# Reading an antibody interface, mutation by mutation

The starting design was an antibody Fv modelled against a response regulator receiver protein from Niabella, sitting across a target helix and nearby loops. Nothing was measured at the bench: all structures and binding outcomes here are computed predictions.

Target: MKTGKEIFIVDDDSIHRLLMSKLFARQNKGYKLDFFENGQKAMDVLETAIADNPSGIPDIILLDIEMPVMNGWQFMNKYRLLPPEIKDRISVYMVSSSFSDEDQERVKSYPEIVDYIVKPLRIEKIIELMN

Starting design: VH: QVQLVQSGAEVKKPGASVKVSCKASGYSNNFSLLNWVRQATGQGLEWMGWMDPDDDDTGYAQKFQGRVTMTRNTSISTAYMELSSLRSEDTAVYYCARQEYDYDSVGYKETMVWGQGTTVTVSS VL: QSVLTQPPSVSAAPGQKVTISCSGSSSNIGSGYVYWYQQLPGTAPKLLIYSNNKRQSGIPDRFSGSKSGTSATLGITGLQTGDEADYYCGTYESDSEVTYVFGGGTKLTVL

The two are predicted to dock like this:
Amino acid sequence: MKTGKEIFIVDDDSIHRLLMSKLFARQNKGYKLDFFENGQKAMDVLETAIADNPSGIPDIILLDIEMPVMNGWQFMNKYRLLPPEIKDRISVYMVSSSFSDEDQERVKSYPEIVDYIVKPLRIEKIIELMN
Amino acid sequence: QVQLVQSGAEVKKPGASVKVSCKASGYSNNFSLLNWVRQATGQGLEWMGWMDPDDDDTGYAQKFQGRVTMTRNTSISTAYMELSSLRSEDTAVYYCARQEYDYDSVGYKETMVWGQGTTVTVSS
Amino acid sequence: QSVLTQPPSVSAAPGQKVTISCSGSSSNIGSGYVYWYQQLPGTAPKLLIYSNNKRQSGIPDRFSGSKSGTSATLGITGLQTGDEADYYCGTYESDSEVTYVFGGGTKLTVL
């Protein structure tokens, strides 16, 4: 039984995954972070959790746009096909290294996406996500 | 601004260990990681690993896995890098380098401060 | 095996411009941010550039960085004799663990 949120961090940048781990840990709450190097690895775990282990379904997905194998948009195209009752349990945030009008406009075509965040995550945003 | 002062030169025999210290002075609220980097005479820079100066978390380069241990003593703001089973190829200058990540300032910034280096000579 | 390749040396006269290249792969420069370091003779390295093209505080604007595909470039304009140094590129590998790599270094001679 966990007292905090479970968060998927989907990002191919190893230093960013480490820094995110450190920033979340500084909030000193019982959160569980799961890291994935690309969208495919994250989707595989999510699909397995849906089938066999509902406790493995995350509360939040922080999804990088630019990744090898399966990028963030490819992930969302597969994610949008999931059952609505599963998607209602998950808050998905798109994460980018730079501001892009094209990406911000594209986010609007995915009602499953809560917000678009420019890296690096600021302390204020981390606190907001944990509440 | 943080400054890093390293321990003095060491002369060691093959098979021994060396423990290099890196003392931080000054203050910063920024998130940081401490890197260890070495450089043999006339050669390039070689990354050895990182450590978090605020906890016991570390990561070692594969080449040094099993021979390197990075530790800290927070009461004196000092980090250590210990390299065991020394051989002549380990003769180098060893640097600590503190990388800071300023997430809170306007326009994200990184800064890096290096220690002065510690010469380690391995000879029989 | 992912070694960042730099020319061993470059030279130029005072006041001129020089560029130093750093060639890598999709698993390092292609996926990560590039750093540049200056090492003056007998001293510790100093960070010049982070995030491909951002100067560390206190670095003059005649130093610049850029990245295209799997290659990066350090540019130095208005060369001064004090710029004579070794220059290194560096970046993180795309890996499950944090892994950092340096280029082999480039000796800049100001003639």

Numbering is sequential along each chain. Antibody residues are labelled heavy or light, and all others belong to the target.

Heavy D52, D55 and D57 formed salt bridges around K22. Aromatic side chains covered the hydrophobic surface nearby: heavy W50 on L18, heavy F31 and Y101 on L19, heavy Y103 on L23 and P120, and light Y92 on I15. The CDR-L3 backbone hydrogen-bonded to S14 and R17. Each round mutated the incumbent, the best design so far.

## Round 1: heavy F31M and D57L

Heavy F31M in CDR-H1 and heavy D57L in CDR-H2 together scored level with the start, which remained the incumbent. Flexible methionine kept the ring's contacts with L19, K22 and R26 and added L23, while the heavy N29 backbone bonded to R26. However, K22 lost its salt bridges to heavy positions 55 and 57. Gains and losses may have cancelled.

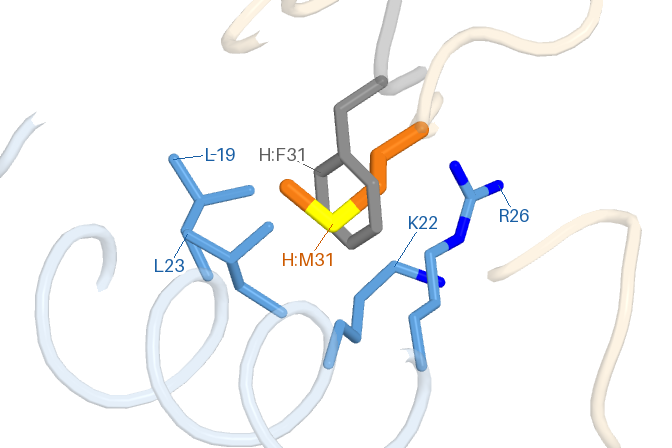
Heavy F31M, with the old side chain in gray, the new in orange, and target L19, K22, L23 and R26 in blue. In every panel, a dashed line is a polar contact in that particular model; some don't hold up in repeat predictions, and the text doesn't count them.

## Round 2: heavy D52R

Heavy D52R, in CDR-H2, brought a large predicted loss. Aspartate had paired with K22, whereas the arginine variant could not be placed reliably. Putting a positive charge beside lysine probably turned attraction into repulsion.

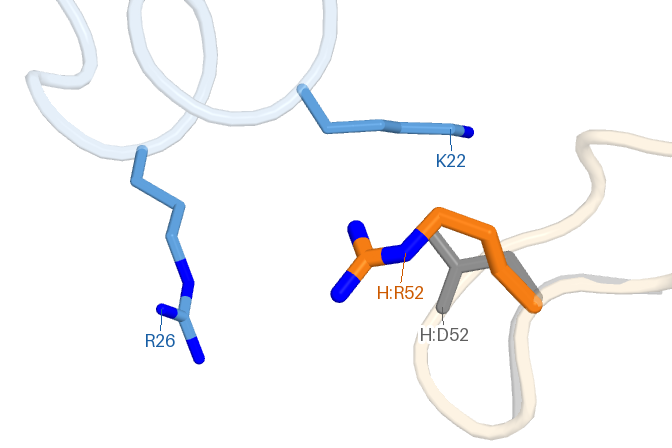
Heavy D52R overlaid on the incumbent's pose, near target K22 and R26.

## Round 3: heavy D52Y and D57S

The pair heavy D52Y and D57S scored far below the incumbent. Both aspartates had formed salt bridges with K22, and with neutral replacements no convincing binding mode emerged. Lost charge is a likely cause, though tyrosine's bulk could also have mattered.

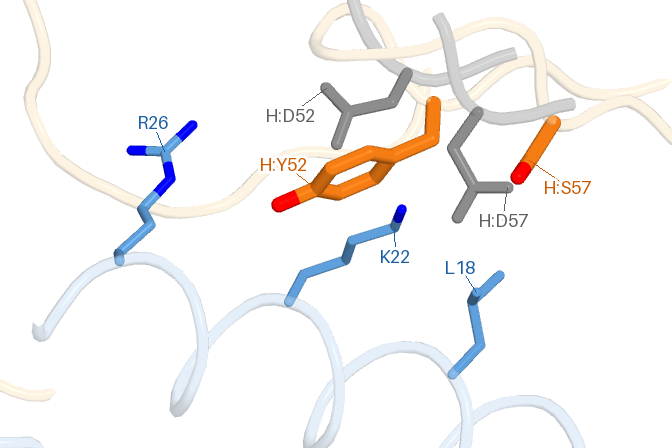
Heavy D52Y and D57S beside target L18, K22 and R26.

## Round 4: heavy Y101R

In CDR-H3, heavy Y101R was predicted to impair binding severely. Tyrosine had rested against L19, and with arginine the antibody's placement became uncertain. A charged group is presumably a poor partner for that leucine.

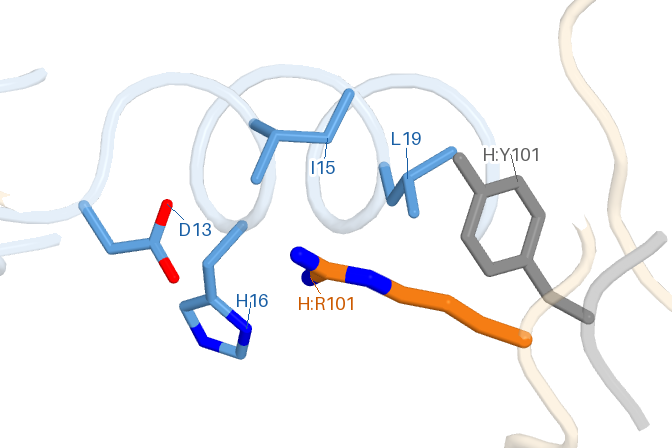
Heavy Y101R with target D13, I15, H16 and L19.

## Round 5: heavy S105Q

Heavy S105Q, also in CDR-H3, left predicted binding essentially unchanged and was not kept. Serine and glutamine each only grazed R122, so the extra length apparently found nothing useful.

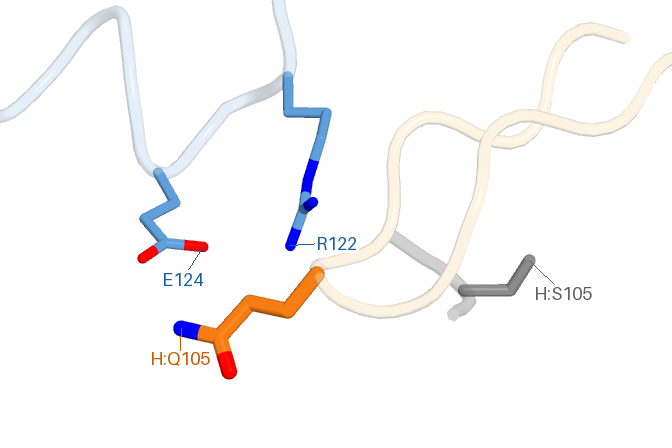
Heavy S105Q near target R122 and E124, with the incumbent overlaid on the new pose.

## Round 6: heavy F31Y and light Y92N

Combining heavy F31Y with light Y92N in CDR-L3 produced a large predicted loss. The original rings had lain against L19, K22 and R26, and against I15, respectively. The variant gave no trustworthy structure. Uncovering I15 or forcing a hydroxyl against the helix could each be costly, and this round could not separate them.

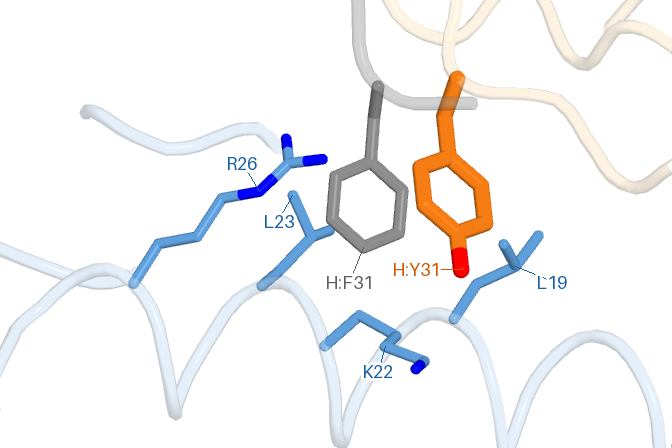
Heavy F31Y beside target L19, K22, L23 and R26.

## Round 7: heavy D55Y and D104Y

With heavy D55Y in CDR-H2 and heavy D104Y in CDR-H3, the design scored about the same, so the incumbent stayed. Heavy position 104 exchanged a like-charge encounter with E124 for packing on I123. Backbone hydrogen bonds to I123 and R26 appeared, and heavy F31 reached L23. But heavy Y55 merely brushed K22, and losing that salt bridge may have offset the additions.

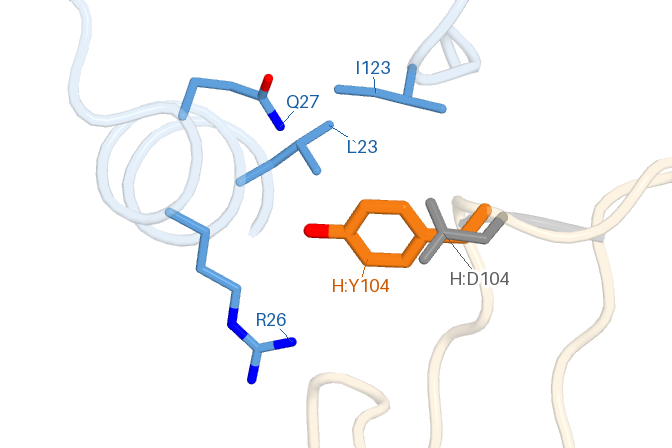
Heavy D104Y near target L23, R26, Q27 and I123, with the incumbent overlaid on the new pose.

## Round 8: heavy Y108F

Heavy Y108F in CDR-H3 was predicted to be neutral and was set aside. The ring stayed on P120 and also met R122, suggesting that the hydroxyl contributed little.

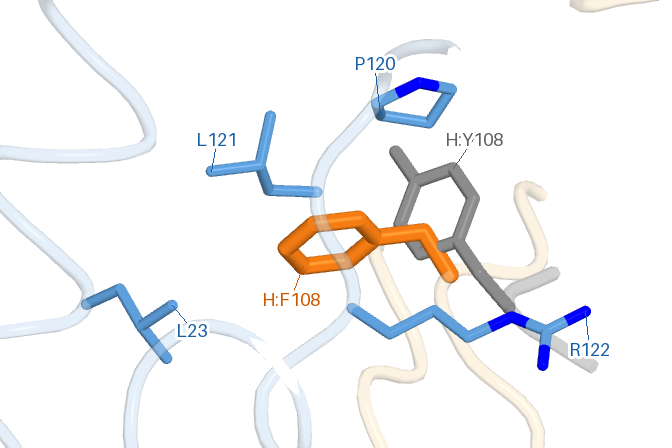
Heavy Y108F near target L23, P120, L121 and R122, with the incumbent overlaid on the new pose.

## Round 9: heavy D52P and light S94Y

A large predicted loss followed heavy D52P plus light S94Y in CDR-L3. The serine had only skimmed D12, while the aspartate had paired with K22. The new complex was too uncertain to interpret. Removing heavy D52 again looks the likelier cause, although proline's rigidity or the added ring may have contributed.

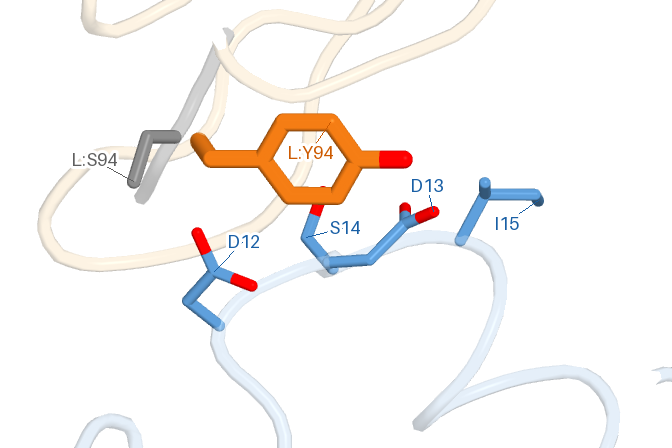
Light S94Y overlaid on the incumbent's pose, near target D12, D13, S14 and I15.

## Round 10: light S31D

Light S31D, in CDR-L1, scored on a par with the incumbent and was not retained. Serine had made scant contact with D12, whereas aspartate pressed against it, bringing like charges together. The added packing may have balanced the repulsion.

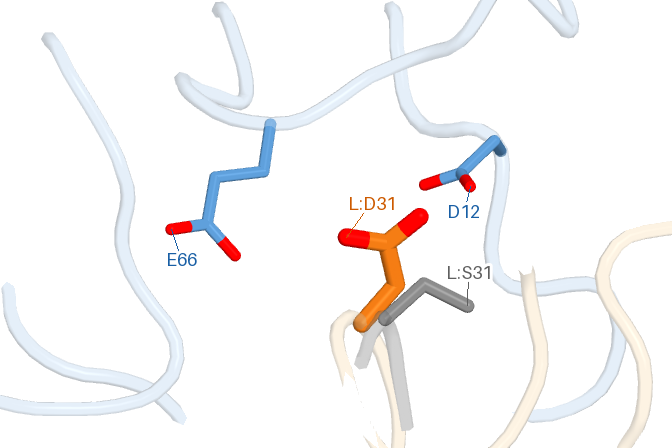
Light S31D near target D12 and E66, with the incumbent overlaid on the new pose.

## Round 11: heavy D57G and D104S

Heavy D57G and D104S made no clear difference to predicted binding, and neither was kept. Both new residues lacked lasting target contacts, which removed the like-charge pairing with E124. K22 lost its bridges to heavy positions 55 and 57, packing along L18, L19 and L23 was reshuffled, and the heavy N29 backbone bonded to R26. As in round 1, those bridges seemed expendable with heavy D52 present.

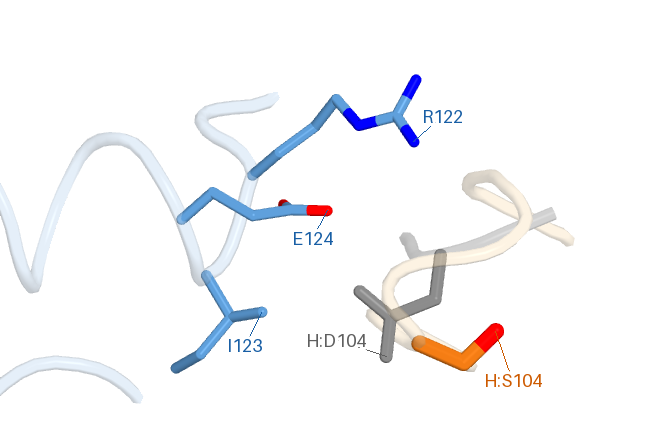
Heavy D104S beside target R122, I123 and E124.

## Round 12: light G32S

Light G32S in CDR-L1 was predicted to improve binding, and this variant became the incumbent. Glycine had made no consistent contact, but serine hydrogen-bonded to D13. A small hydroxyl donor suits a carboxylate, which plausibly explains the gain.

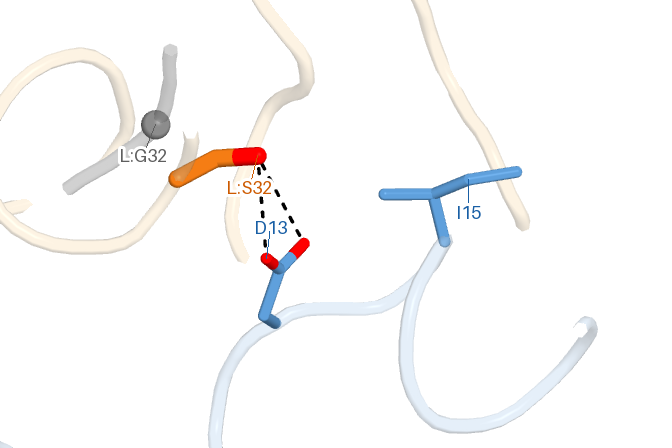
Light G32S with target D13 and I15.

## Round 13: heavy F31I

Added to light G32S, heavy F31I scored above the incumbent and was carried forward. Isoleucine kept K22 and R26 while trading L19 for L23. Heavy L33 and D52 now packed against K22, and the heavy N30 backbone bonded to R26, though light V98 lost I15. The smaller, branched side chain may have let the heavy loops settle closer to the helix.

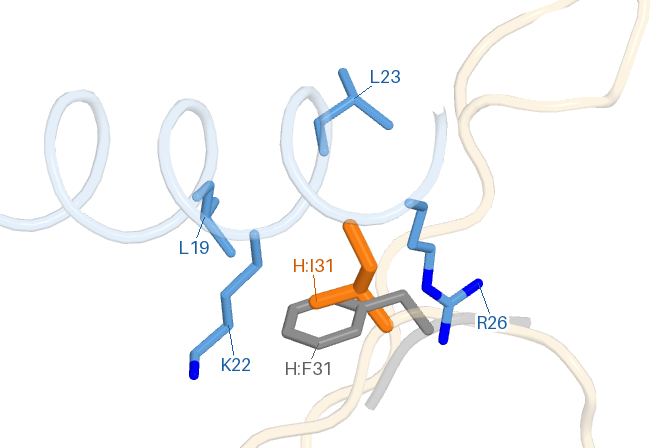
Heavy F31I beside target L19, K22, L23 and R26.

## Round 14: light V98Y

Light V98Y in CDR-L3 gave a predicted loss and was dropped. Tyrosine touched S14 and L18 just as valine had, while heavy L33 lost contact with K22. The local contacts do not explain the result, though the larger ring might have nudged the antibody aside.

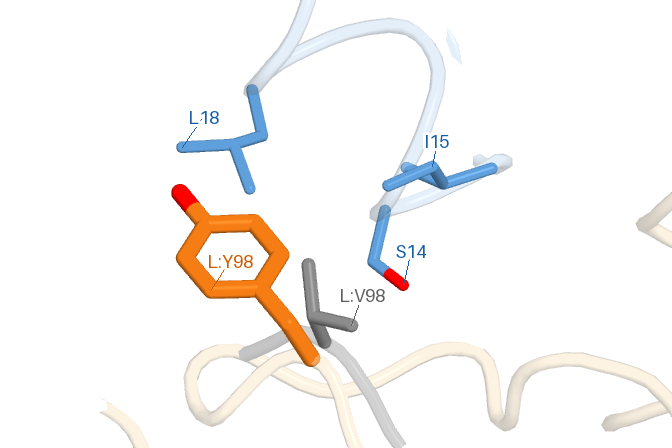
Light V98Y with target S14, I15 and L18.

## Round 15: heavy Y101F and light Y33N

Heavy Y101F, paired with light Y33N in CDR-L1, delivered a predicted gain, and both were kept. Phenylalanine preserved the packing on L19. Light position 33 gave up target S97 and only brushed D13. Elsewhere, heavy D54 formed a salt bridge with R26 and light V98 regained I15, while heavy L33 left K22. A subtle reseating may be responsible, but neither mutation can be credited alone.

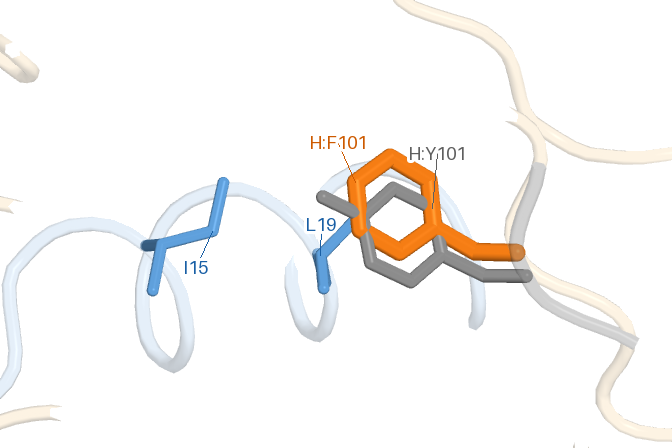
Heavy Y101F beside target I15 and L19.

## The best design

The top-ranked variant combined heavy F31I and Y101F with light G32S and Y33N. It scored far above the start, with a confidently predicted interface.

Final design: VH: QVQLVQSGAEVKKPGASVKVSCKASGYSNNISLLNWVRQATGQGLEWMGWMDPDDDDTGYAQKFQGRVTMTRNTSISTAYMELSSLRSEDTAVYYCARQEFDYDSVGYKETMVWGQGTTVTVSS VL: QSVLTQPPSVSAAPGQKVTISCSGSSSNIGSSNVYWYQQLPGTAPKLLIYSNNKRQSGIPDRFSGSKSGTSATLGITGLQTGDEADYYCGTYESDSEVTYVFGGGTKLTVL

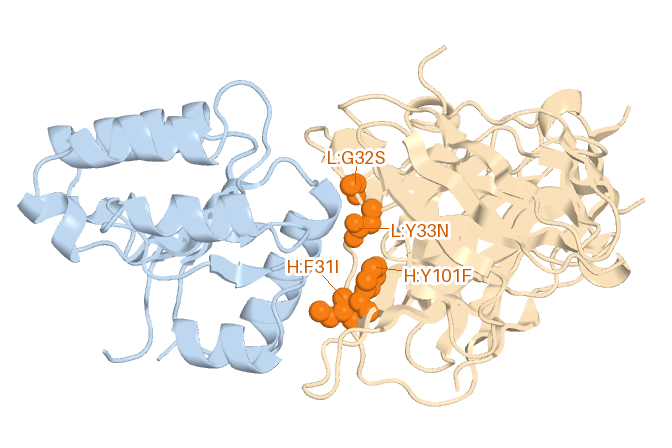
The final complex, with the target in pale blue, the antibody in pale orange and side chains that differ from the start as orange spheres.

## What this target wants

The predictions favor an acidic CDR-H2 facing K22 and R26. Heavy D52 appeared central, since every variant replacing it scored far lower, although only arginine was tried alone. Heavy D55 and D57 could be exchanged within paired mutations at little net cost.

Along the hydrophobic helix face, they favor nonpolar side chains of fitting size: isoleucine at heavy 31, an aromatic ring at heavy 101 and compact valine at light 98. Heavy W50, heavy Y103 and light Y92 completed that cover, though none was varied alone. Either tyrosine or phenylalanine at heavy 108 suited P120. At the polar edge, the preferred design placed a small donor, light S32, beside D13 and kept the CDR-L3 backbone bonds to S14 and R17.

The predictions argue against arginine at heavy 52 or 101, a bulky ring at light 98, and the combination of heavy F31Y with light Y92N.